Engineer: What is the target, and where does the binder sit?

Analyst: It is a bacterial SnoaL-like domain-containing protein. A 91-residue minibinder lays its strands and a loop across a site made of helices, strands and loops. Every effect on binding here, like every structure, comes from computation rather than experiment.

Engineer: The target sequence is MSDNDVRQFGIHVYDQWTAMWNGDLDLAEKIMAPEFVLRYAQAGTEAFDDVRTPQQLADIIAAWHRGRRGLRFVTEGSAVVDLALVDGTPTGLVARPYLATVPDEDGRPVARSGTDTLRITGGLISEVWSVSSGAAGRTFYR

The starting binder is GIKIKLLFLLLILYFKDKNGNLKLKYVMIEFRVDDGTAVIAVRKNDDVKVYLEDPDGRSVELKFKYDGEPDDFLDVVKEVVRKYLERRRRR

Here is the predicted structure of the unmutated complex.
């Protein structure tokens, strides 16, 4: 796997992470380590502190979509990919900005920007740092 | 009154009875007040935290106990927020 292939792997894993958050829940078992840690710094994410397994993550994402119809995530800007092959598998960090949108009660879109950093161990996501703008937050691109 | 727009309602159902079935664990509500105040309320079991951030970026955390129905939680949080904002306006 070349350096470019390793970079493209990182971009692809982040795209799968985004697709999972958009409801492709079968991806959880494919991209997440069997046990992992979520570190979410924004208010309201206390439930993520107890998530350790792909099924628990899939359940949280399903609940998130049940609570807010029309919730969508898209990536914004460039990915930062710091991966290397360790014993033949990509290991390191991938980070990228994202935009989250959800309609309010009147159907108007409410958006906020954030960034996730994914730790990749043996080709799988093993740890996530997430931060987004707060409840009164703004977007990166306005 | 306080007019609000509900932005997000999260119910995480983990019902775990004597047989290990999941039970309710978390409720989270996010909304905006018409004065621009943003509110996130989280209930874990009976413990509630309410995070408020006004448009000027000032923030406060309110805490209380609530053991009532999940369906009533939004109205309880609205009342707590209303009382807080009313007191703040009088200062």

Suppose the binder had Phe8→Leu and Lys44→His. Would it be a poorer binder?

Analyst: No, a better one by prediction, so both carry forward. Loop residue 8 leaves the target's Trp64 and grazes its Gly67 and Arg68, while His44 makes no lasting contact. The binder's Glu30 gains a salt bridge to Arg68, which may outweigh Leu7's lost backbone hydrogen bond there.

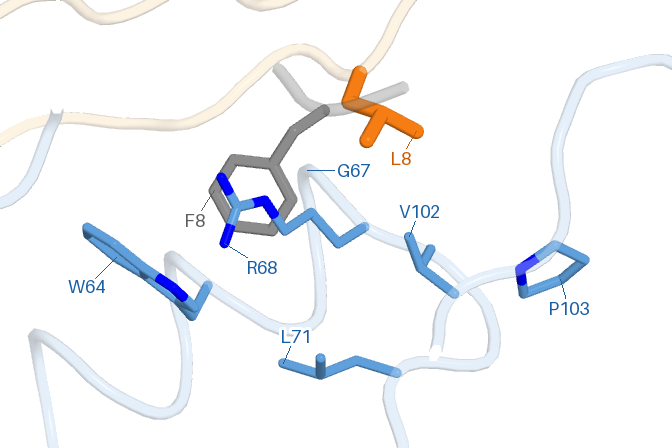
Phe8→Leu near the target's Trp64, Gly67 and Arg68, with old side chains gray, new ones orange and target residues blue. In every panel, a dashed line is a polar contact in that particular model; the description keeps to bonds found in a majority of the models.

Engineer: Would a mutant with Leu6→Lys, Lys25→Ala and Glu30→Lys bind weaker than the running best, or stronger?

Analyst: Much weaker, most likely, with no reliable pose predicted. Lys25 had paired with the target's Asp50, and Glu30 with its Arg68 and Arg112. Lysine facing those arginines is plausibly repelled, though no mutation is isolated.

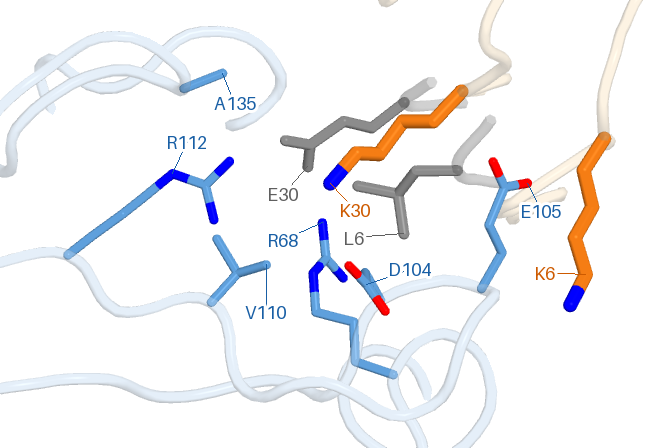
Glu30→Lys and Leu6→Lys with the target's Arg68, Glu105 and Arg112.

Engineer: Leu8→Gly, Leu11→Ile and Leu13→Ile: keep or toss?

Analyst: Keep all three; predicted binding improves. On strand 2, Ile11 extends its reach from the target's Ala63 to Trp64, Gly67 and Arg68, while Ile13 stays against Ile60. The binder's Leu7 and Leu9 gain backbone hydrogen bonds to Arg68. Isoleucine suits strands, and glycine may let the loop settle.

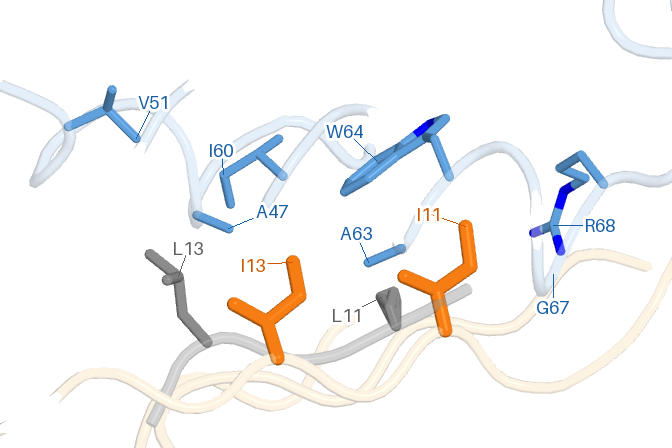
Leu11→Ile and Leu13→Ile beside the target's Ile60, Ala63 and Trp64.

Engineer: I need to at least match the running best. Does Lys5→Tyr with Ala38→Phe and Ile40→Phe clear that bar?

Analyst: No, it is predicted to fall far short. Tyr5, on strand 1, cannot keep lysine's salt bridge to the target's Asp106. The strand 4 phenylalanines reach only the same target alanines as before, and the loop's hydrogen bonds to Arg68 vanish. Bulk may displace the binder.

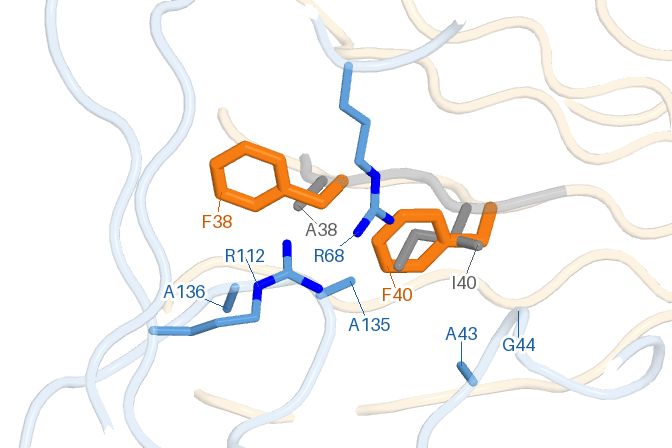
Ile40→Phe and Ala38→Phe facing the target's Ala43, Ala135 and Ala136.

Engineer: Should Leu6→Phe with Ala38→Pro and Val42→Ile be considered a downgrade?

Analyst: Yes, a large predicted downgrade, with no dependable placement. Leu6 had a backbone hydrogen bond to the target's Glu105, and Val42 lay against its Gly44 and Glu46. Proline lacks a backbone NH and could disrupt strand 4, but that is inference.

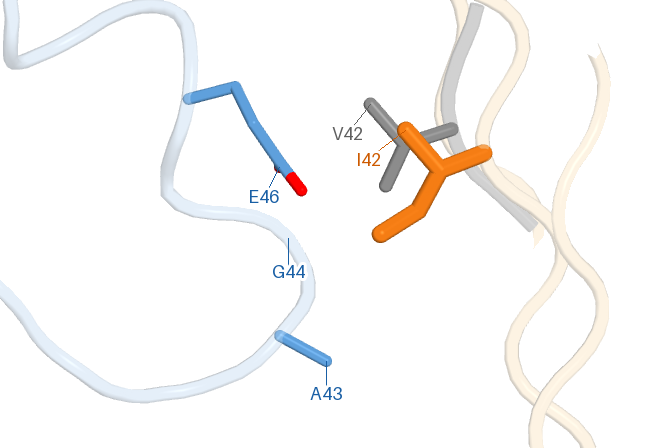
Val42→Ile near the target's Ala43, Gly44 and Glu46.

Engineer: With Phe15→Leu and Met28→Arg, would binding be poorer?

Analyst: Yes, poorer in the model. Leu15 loses the ring's contact with the target's Asp50. Arg28, on strand 3, hydrogen-bonds to the target's Gly44 backbone but brings positive charge near Arg68, possibly explaining why the binder's loop lets go of that arginine.

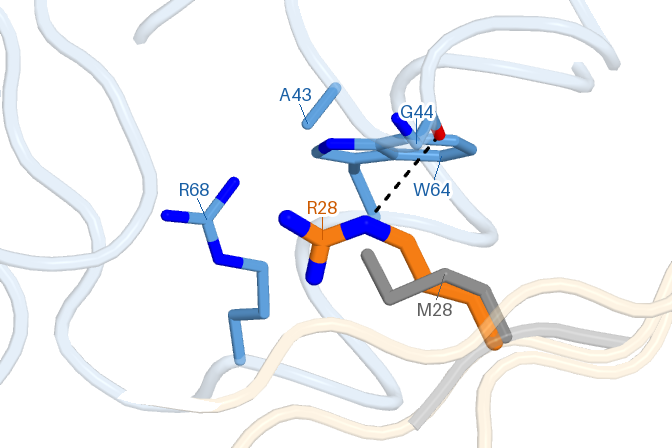
Met28→Arg among the target's Gly44, Trp64 and Arg68.

Engineer: Lys5→Asn with Ala38→Val: weaker or stronger?

Analyst: Much weaker, the prediction says. Neutral Asn5 touches the target's Glu105 but forfeits the Asp106 salt bridge, and Val38 loses Ala136. The loop's bonds to Arg68 go too. That acidic patch seems to favor a positive partner.

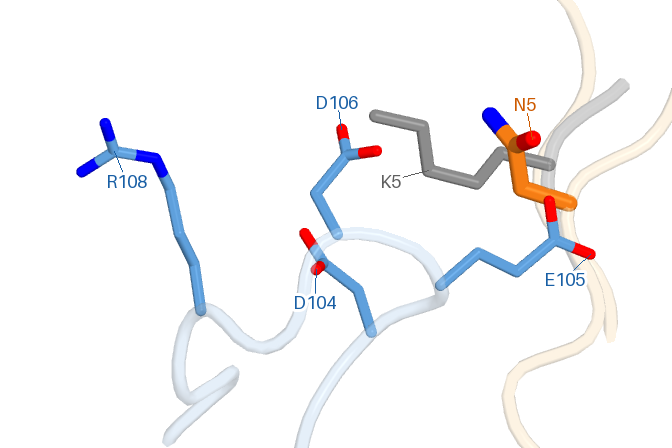
Lys5→Asn beside the target's Asp104, Glu105 and Asp106.

Engineer: Keep or toss Ile11→Val, Glu30→Met and Glu53→Ile?

Analyst: Toss; predicted binding worsens sharply and the pose becomes uncertain. Valine shortens the side chain covering the target's Ala63 and Trp64. Met30 cannot form salt bridges, nor can Ile53, on strand 5, replace glutamate's hydrogen bonds to the target's Ala135 and Ala136 backbone. Any of these could matter.

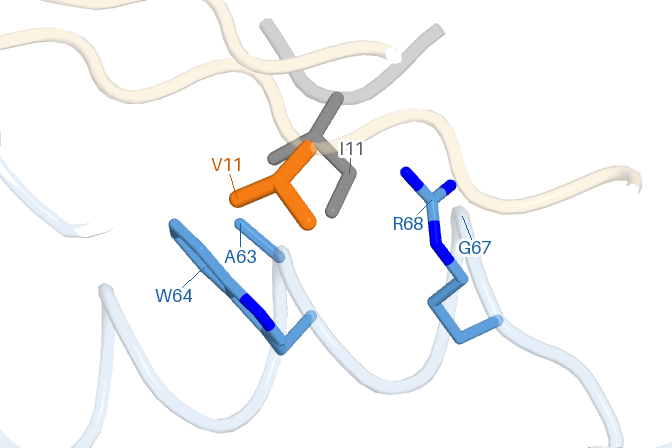
Ile11→Val laid onto the earlier design's pose, near the target's Ala63, Trp64, Gly67 and Arg68.

Engineer: Does Leu9→Ile with Tyr26→Phe at least match the running best?

Analyst: No, it falls well short in the model. Ile9 loses backbone hydrogen bonds to the target's Gly67 and Arg68, perhaps because branching near the backbone constrains the loop. Phe26 still rests on the target's Glu46 and Ala47, but lacks the hydroxyl that bonded to Glu46's backbone.

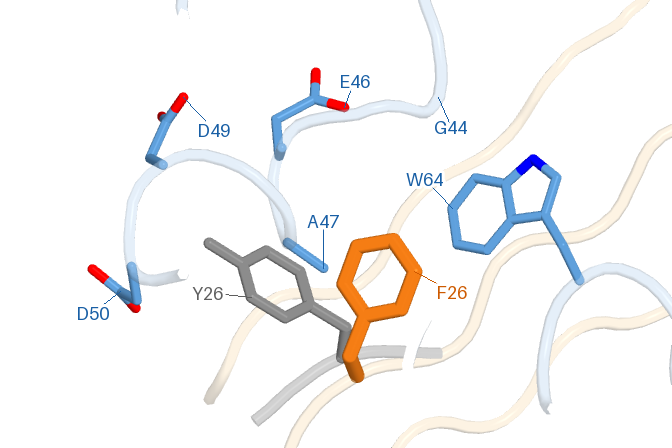
Tyr26→Phe near the target's Glu46, Ala47 and Asp50.

Engineer: Is Lys5→Arg with Tyr14→Glu and His44→Lys a downgrade?

Analyst: No, a predicted upgrade, and the new running best. Arg5 moves the salt bridge to the target's Asp104 and still touches Asp106, despite nearby Arg108. Binder residues 14 and 44 make no stable contact, while Phe15 gains the target's Val51 and Gln56. Tyr26 loses its Glu46 bond, so that bond appears dispensable. Credit cannot be assigned to one mutation.

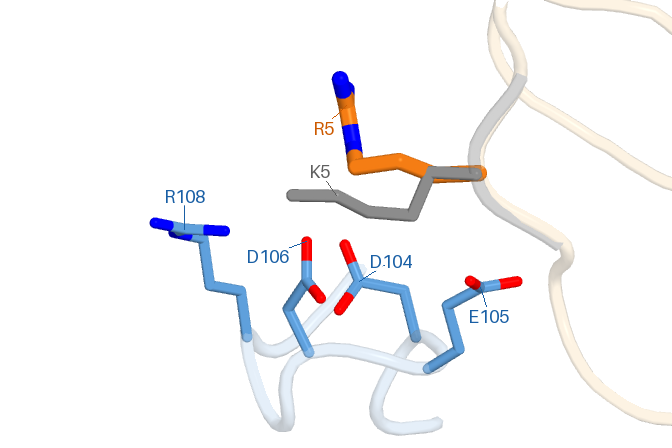
Lys5→Arg with the target's Asp104, Asp106 and Arg108.

Engineer: Suppose Ala38→Lys and Lys49→Arg were present. A poorer binder?

Analyst: Yes, it is expected to be poorer. Lys38 gives up the target's Ala136 and approaches Arg112, probably unfavorably, and the binder's Arg5 loses its salt bridge. Residue 49 only brushes the target's Glu46 either way.

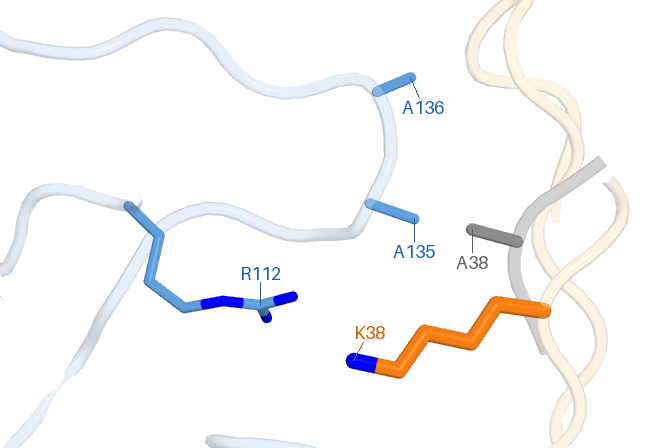
Ala38→Lys near the target's Arg112, Ala135 and Ala136.

Engineer: Would Met28→Gln with Ala38→Val and Glu53→Trp bind weaker or stronger?

Analyst: Weaker, by prediction. Gln28 adds a hydrogen bond to the target's Gly44 backbone, and Val38 keeps alanine's contacts. Trp53 reaches the target's Ala43 but surrenders the hydrogen bonds to Ala135 and Ala136, suggesting that bulk is a poor substitute for a carboxylate here.

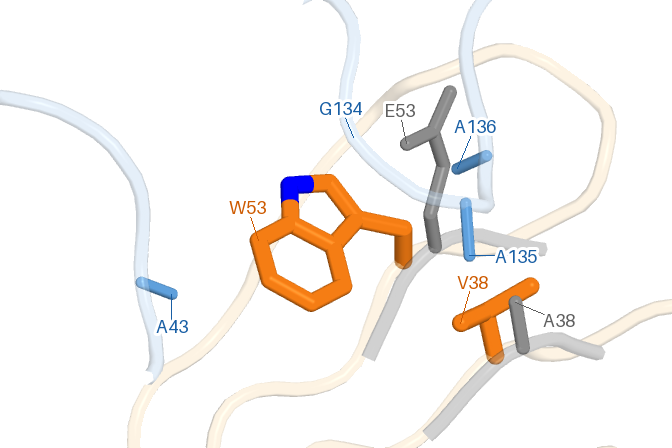
Glu53→Trp and Ala38→Val with the target's Ala43, Ala135 and Ala136.

Engineer: Leu6→Gln, Phe15→Met and Ala38→Lys: keep or toss?

Analyst: Toss; computed binding worsens greatly. Gln6 detaches from the target's Glu105. Met15 touches Ile60 instead of the Ala47, Asp50, Val51 and Gln56 surface the ring covered. Lys38 again nears Arg112, and the steeper drop this time suggests binder positions 6 or 15 also matter.

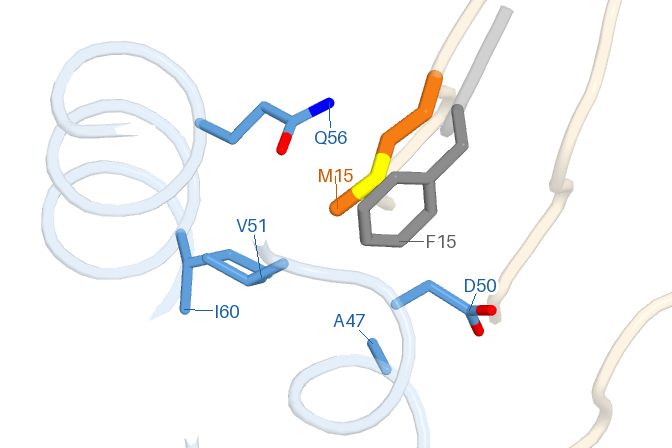
Phe15→Met among the target's Ala47, Asp50, Val51, Gln56 and Ile60.

Engineer: Does Leu9→Ile with Ile40→Thr and Glu53→Gln meet the running best's standard?

Analyst: No, it is predicted to fall short. Ile9 keeps its bond to the target's Gly67 this time, but not to Arg68. Smaller Thr40 loses the target's Ala135, and Gln53 no longer hydrogen-bonds to that loop, perhaps because an amide accepts less strongly than a carboxylate.

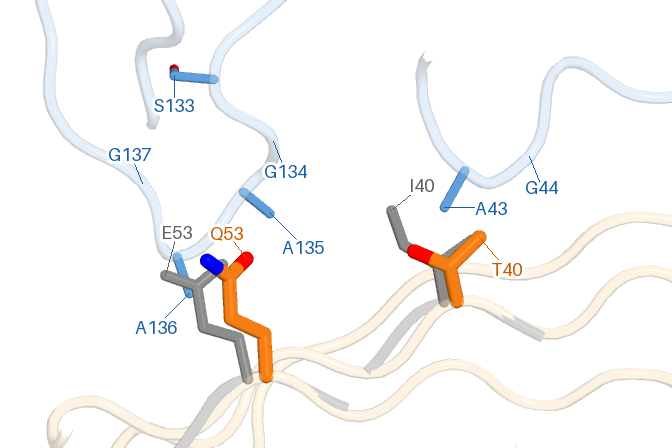
Glu53→Gln and Ile40→Thr with the target's Ala43, Ala135 and Ala136.

Engineer: Would Arg5→Gly with Glu30→Ile count as a downgrade?

Analyst: Yes, a large one in the model. Both positions lose their salt bridges, and the binder adopts a different pose, with Ile30 against the target's Pro97, Thr115, Phe140 and Tyr141. Those charges probably helped fix its orientation.

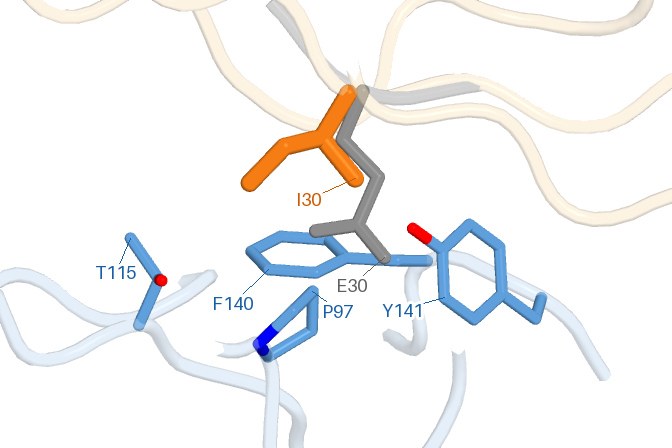
Glu30→Ile near the target's Pro97, Thr115, Phe140 and Tyr141, with the earlier binder laid onto the mutant's pose.

Engineer: Suppose it had Arg5→Ser, Glu30→Asp and Val42→Ile. Would it bind more poorly?

Analyst: Yes, by prediction. Ser5 loses the salt bridge to the target's Asp104. Asp30 still pairs with Arg68 but not Arg112, presumably being too short. Ile42 keeps valine's contacts.

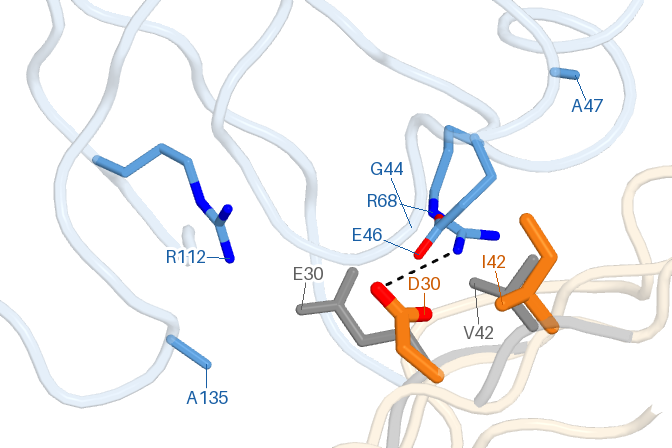
Val42→Ile and Glu30→Asp with the target's Gly44, Glu46, Arg68 and Arg112.

Engineer: Which design is best overall?

Analyst: The one carrying Lys5→Arg, Phe8→Gly, Leu11→Ile, Leu13→Ile and Tyr14→Glu, with Lys44 restored. It is predicted to bind far better than the start, with a confidently modelled interface.

Its sequence is GIKIRLLGLLIIIEFKDKNGNLKLKYVMIEFRVDDGTAVIAVRKNDDVKVYLEDPDGRSVELKFKYDGEPDDFLDVVKEVVRKYLERRRRR

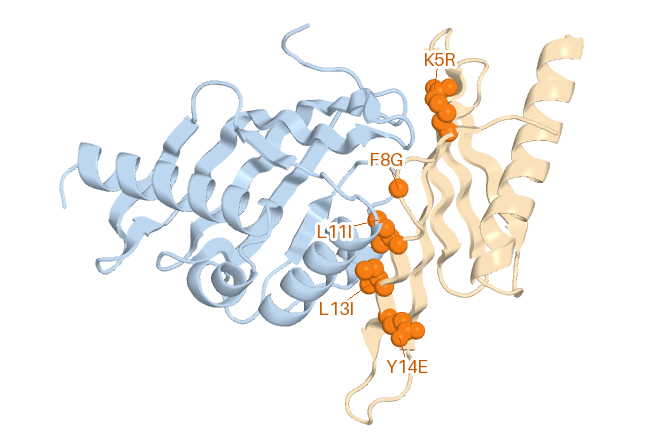
The final complex, with the target pale blue, the binder pale orange and side chains that differ from the start as orange spheres.

Engineer: What does this target want from a binder?

Analyst: Mutations came in groups, so single-position preferences are inferred. The predictions favor a positive residue at binder position 5 for the target's Asp104 and Asp106, and glutamate at 30 to span its Arg68 and Arg112. They favor binder Leu6, Leu7 and Leu9 making backbone hydrogen bonds, and Glu53 accepting them from the target's Ala135 and Ala136.

Against the helical surface, they favor binder Ile11, Ile13, Phe15, Tyr26 and Met28, with small Ala38 and aliphatic Ile40 facing the target's loop alanines. They disfavor removing the charge at 5 or 30, adding positive charge at 28, 30 or 38, putting isoleucine at 9, and placing bulk or proline at 38.